Interviewer: The surface this minibinder covers is mostly helical, a mix of hydrophobic and polar side chains on a STAS domain-containing protein from Acidobacteriota.

The target is: MAKKPAASTQALSLEGDLDVFSIHLQWEKAQTLLTTLNGSAEVDLSAVGDLDLSGLQLLCALDRDLRSRGIAFKVVGAKPEWKTRFAPLGTAHLFEGGGA

The starting binder, 79 residues long, is: SLSEEELEEYHYALANPRLLEALLEGGRTPEAREVIVDILLDQLEGRPRAQEFLKKKMKENPEFYEAYKAVVERRRREQ

Predicted starting complex, target first:
């Protein structure tokens, strides 16, 4: 089995709110993660104030694109209440890998 | 970037194809679709043009339109 190149992580920290009013700007910033060629990509939400459904859509869209190319996507720094709030939507897995 | 008027008339996340696809995938069950619609209607409270845009987008997706109708009817009964 050929050994894969050493894994690398392309990371992005978002700040401010990740909500319906700011999503157009946050989506533009998040596009840099879509330049990831291999390994993994990570978004850090620890500096994000509030996240609504639009913010969740952004995370899901990143996950879809990166996963389709074989790139793992991880969310870190999410607030626990976001995981509970969006648990019914089938995308809660996005928050389970990002402790604290 | 969008003007303040465009942000009020236009729900960017519903108009952007990649974000819309991600939204639709979150609605894998009838319950999830109703949660999504309920949240969207809360977000668009007081924004009738954006609410009409939401309705248009939901009509394009039959399973979501069933959820949309159910949520709207439920909200009418609870008023």

How is each mutation judged?

Designer: Each step compares a binder variant with the parent, the best design so far. Structures and binding effects alike are computed, not measured.

Interviewer: In the binder's first helix, Leu7 rests against target His24. Is L7I a gain, a loss or neutral for binding?

Designer: A predicted loss, so leucine stays. No reliable bound arrangement emerges. Isoleucine branches next to the backbone, which may suit this helix poorly.

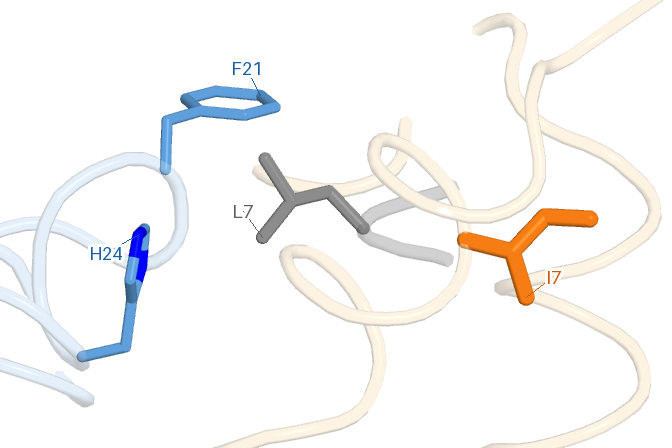
L7I beside target Phe21 and His24, with the old side chain gray, the new one orange and target residues blue. Here and below, any dashes link polar atoms that lie close in one sampled model; a bond that most other predictions lack is treated as absent in the text.

Interviewer: Ala22, in the binder's third helix, sits against target Cys60 and Ala61. Does A22V improve recognition?

Designer: No, predicted recognition worsens sharply. The binder cannot be placed with confidence, probably because valine's extra methyl groups crowd a tight fit.

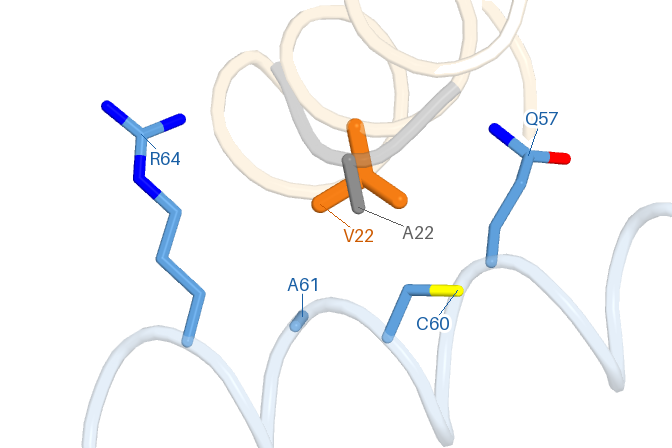
A22V with target Gln57, Cys60, Ala61 and Arg64.

Interviewer: Along that helix, binder Gly26 only grazes target Leu89. Briefly, G26L and binding?

Designer: It greatly improves predicted binding, and this variant becomes the parent. Leucine reaches target Leu56 and Cys60, likely burying hydrophobic surface that glycine leaves open. It may also steady the helix.

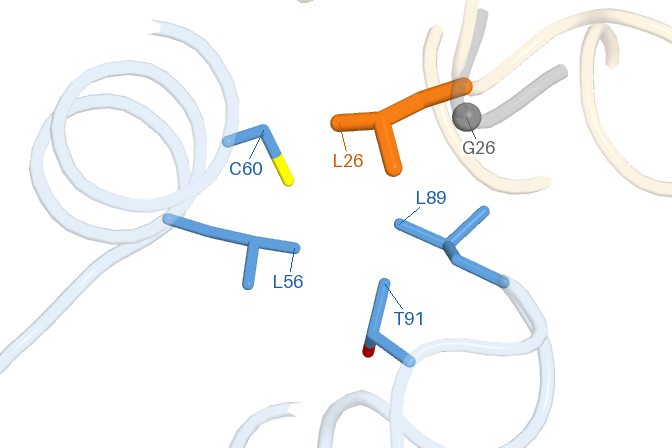
G26L with target Leu56, Cys60, Leu89 and Thr91.

Interviewer: Ile36, in the binder's fourth helix, contacts target Leu89. How would you label I36V?

Designer: Neutral in the prediction, so the parent stands. Valine keeps that contact, and binder Leu26 now meets target Leu89 too, perhaps compensating for the smaller side chain.

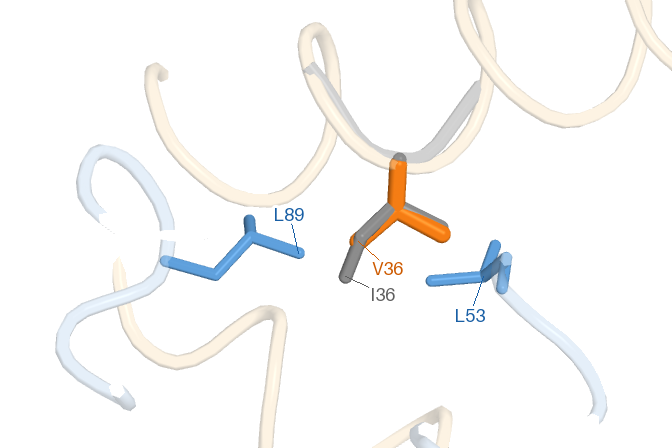
I36V with target Leu53 and Leu89.

Interviewer: Back at binder Leu7, against target His24, does L7H improve recognition?

Designer: No, modelled recognition is essentially unaffected, and leucine stays. Histidine makes no lasting target contact, suggesting that this contact is dispensable and that isoleucine's trouble lies elsewhere.

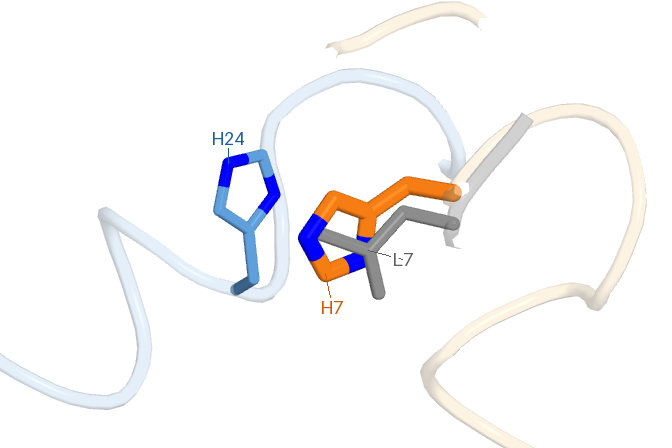
L7H with target His24.

Interviewer: Binder Arg18, in the third helix, lies against target Trp27 and forms a salt bridge with target Asp65. What does R18H do to binding?

Designer: It impairs predicted binding. Histidine still touches the tryptophan but loses the salt bridge, presumably being too short and mostly uncharged.

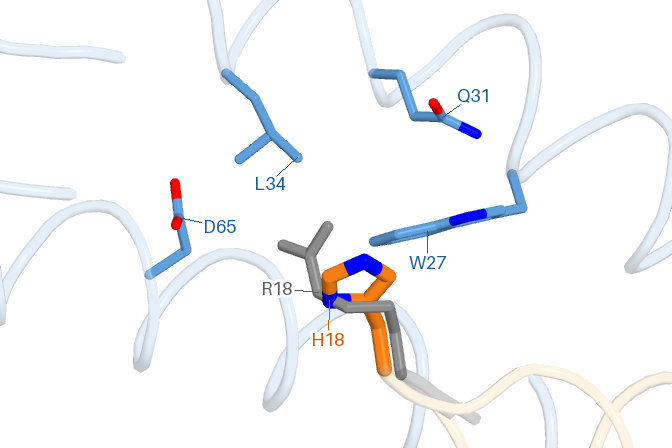
R18H with target Trp27, Gln31, Leu34 and Asp65.

Interviewer: Next door, binder Leu19 nestles among target Trp27, Gln57 and Leu58, with a backbone hydrogen bond to that glutamine. Is L19V a gain, a loss or neutral?

Designer: A large predicted loss, with no dependable model of the complex. The shorter, branched valine probably cannot fill leucine's space.

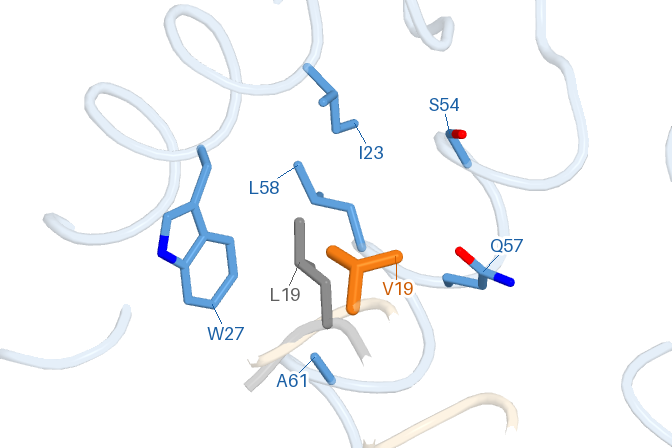
L19V with target Ile23, Trp27, Gln57 and Leu58.

Interviewer: Ala13, in the binder's second helix, touches target Ser54 and makes a backbone hydrogen bond to target Gln57. Does A13S improve recognition?

Designer: No, computed recognition is about the same, so alanine stays. Serine keeps those contacts and adds hydrogen bonds to both residues, which may only repay the cost of shedding water.

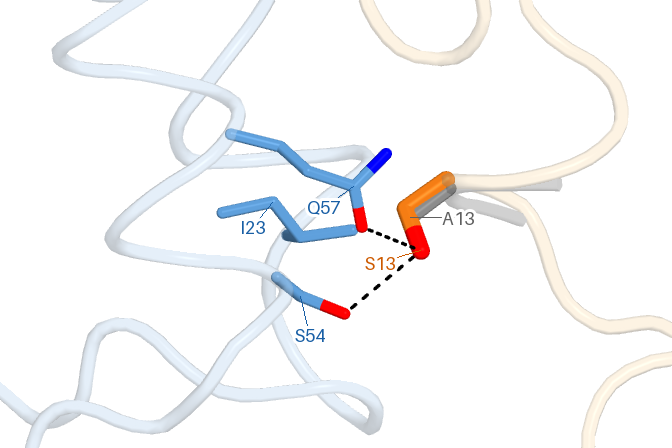
A13S with target Ile23, Ser54 and Gln57.

Interviewer: Glu8, in the binder's first helix, just brushes target Phe21. In short, E8R and binding?

Designer: No appreciable predicted effect, and the parent stands. Arginine finds no consistent partner on the target, so charge here seems to matter little.

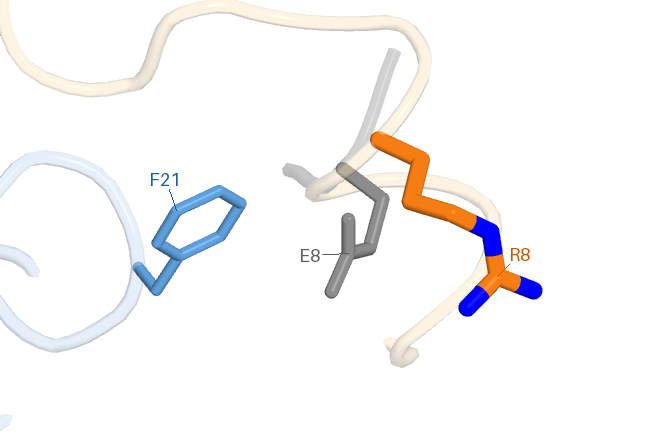
E8R with target Phe21.

Interviewer: Binder His11, in the second helix, leans on target Val20. How would you classify H11Y?

Designer: Neutral by prediction, so it is not kept. Tyrosine holds no stable target contact. Binder Glu9 replaces binder Leu7 against target His24, and binder Tyr10 meets target Phe21. These gains and losses may cancel.

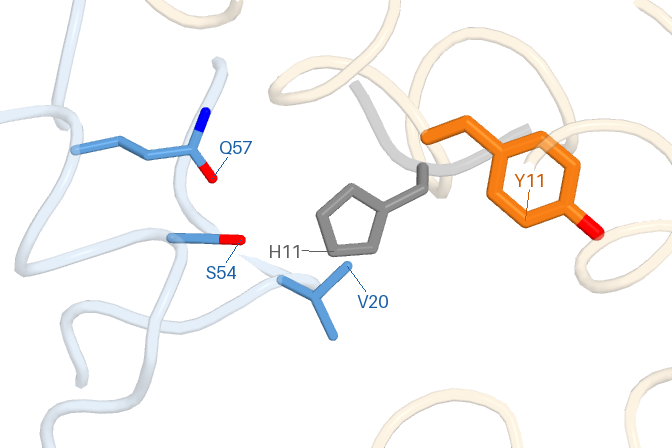
H11Y with target Val20, Ser54 and Gln57.

Interviewer: In the parent, Tyr10 sits in a loop without persistent target contact. Does Y10G improve recognition?

Designer: Yes, predicted recognition improves, and the parent now carries both G26L and Y10G. Glycine only skims target Val20 and Phe21. Binder Leu19 gains target Ile23, while binder His11, Ala13 and Ile39 lose their packing against target Val20, Ser54 and Phe86, respectively. These contacts do not clearly explain the gain, though a more flexible loop might let the helices settle better.

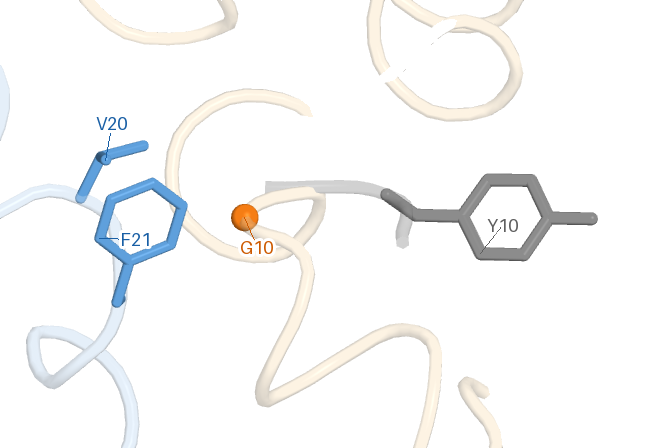
Y10G with target Val20 and Phe21, the old binder laid onto the new pose.

Interviewer: Binder Glu21, in the third helix, lies along target Arg64 and forms a salt bridge with it. What is the effect of E21W on binding?

Designer: Little or none is predicted, so glutamate stays. Tryptophan loses the salt bridge but still lies against the arginine, where its broad ring may make up the difference.

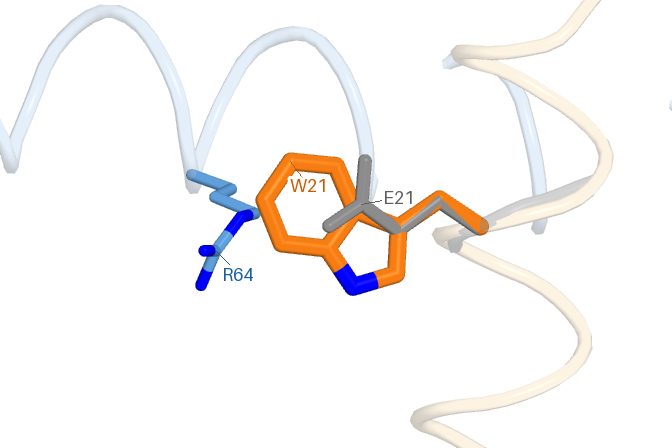
E21W with target Arg64.

Interviewer: Binder Leu40, in the fourth helix, meets target Leu53. Is L40V a gain, a loss or neutral?

Designer: Neutral as modelled, leaving the parent unchanged. Valine hardly reaches the target leucine, but binder Leu23 and Ile39 may cover it well enough.

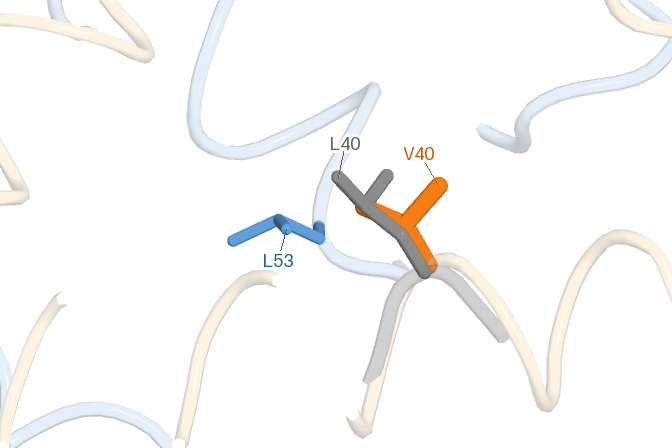
L40V with target Leu53.

Interviewer: Binder Leu19 now touches target Ile23 as well as Trp27, Gln57 and Leu58. Does L19K improve recognition?

Designer: No, predicted recognition is far worse, and the binder's placement becomes uncertain. Burying a charge among largely hydrophobic neighbours is the likely cost.

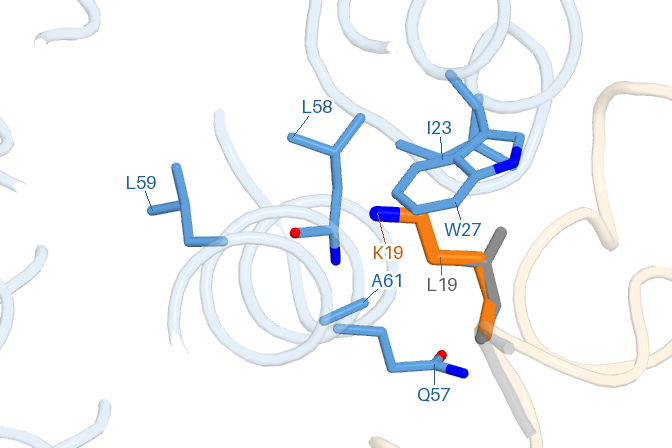
L19K with target Ile23, Trp27, Gln57 and Leu58, the variant laid onto the earlier design's pose.

Interviewer: Binder Leu23, in the third helix, presses against target Leu53 and Gln57. Briefly, L23E and binding?

Designer: It severely impairs predicted binding. Glutamate keeps the glutamine contact, but both it and binder Ile39 lose target Leu53. A carboxylate probably disrupts this hydrophobic cluster.

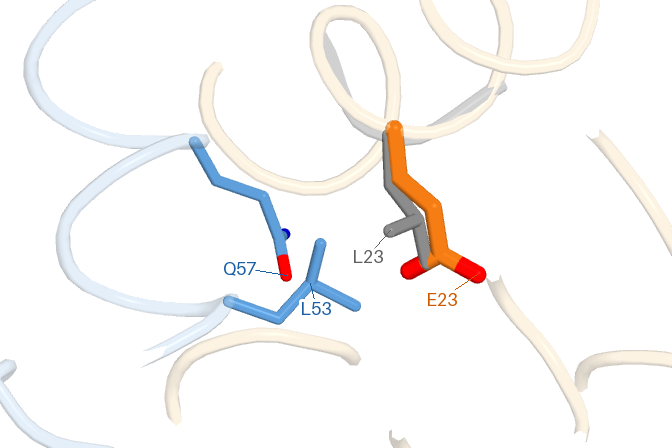
L23E with target Leu53 and Gln57.

Interviewer: Take binder Leu19 again, among target Ile23, Trp27, Gln57 and Leu58. What label does L19Y get?

Designer: A predicted loss, though milder than with valine or lysine. Tyrosine keeps leucine's contacts, and binder Ala13, Ile39 and Leu44 gain target Ser54, Phe86 and Phe21, respectively. However, binder Ala22 loses target Cys60 and Ala61, suggesting that the larger ring props the third helix away from its close fit.

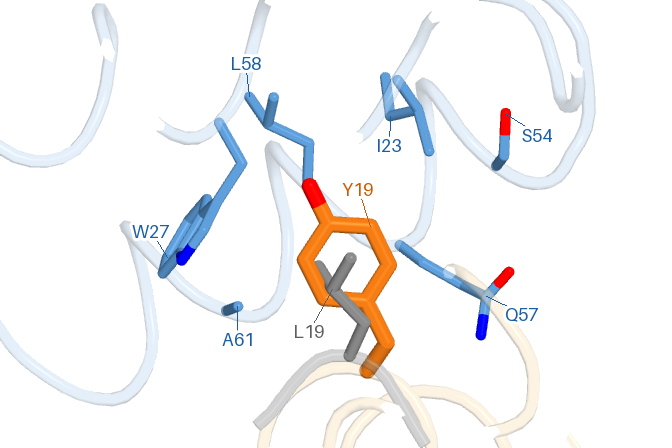
L19Y with target Ile23, Trp27, Gln57, Leu58 and Ala61.

Interviewer: Which design ranks best overall?

Designer: The one carrying G26L and Y10G. Its predicted binding is far better than that of the start, and its interface is modelled with confidence.

Its sequence is: SLSEEELEEGHYALANPRLLEALLELGRTPEAREVIVDILLDQLEGRPRAQEFLKKKMKENPEFYEAYKAVVERRRREQ

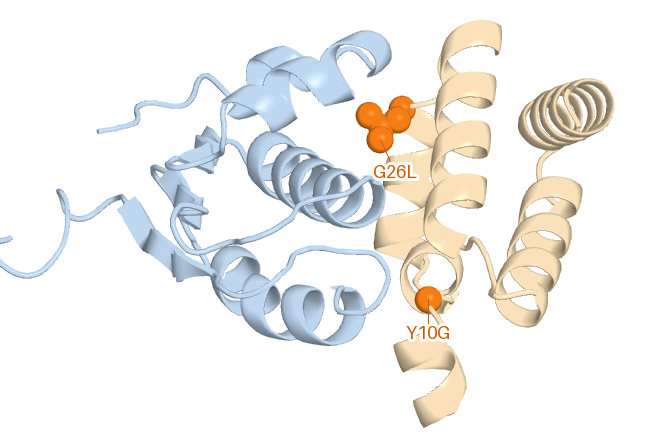
The whole final complex, with the target pale blue, the binder pale orange and side chains that differ from the start as orange spheres.

Interviewer: What does this target want from a binder?

Designer: The predictions favor an interface carried by the binder's third helix, with side chains closely matched in size. That means Leu19 against target Ile23, Trp27, Gln57 and Leu58, a small Ala22 against target Cys60 and Ala61, Leu23 on target Leu53, and Leu26 over target Leu56 and Cys60. They also favor the long, positive binder Arg18 reaching target Asp65, and glycine over tyrosine at binder loop position 10.

Binder positions 8, 11, 13, 21, 36 and 40 each tolerate the one substitution tried, and extra hydrogen bonds alone bring no predicted gain. The changes to avoid in the binder are a charge at 19 or 23, valine or tyrosine at 19, more bulk at 22, histidine at 18 and isoleucine at 7.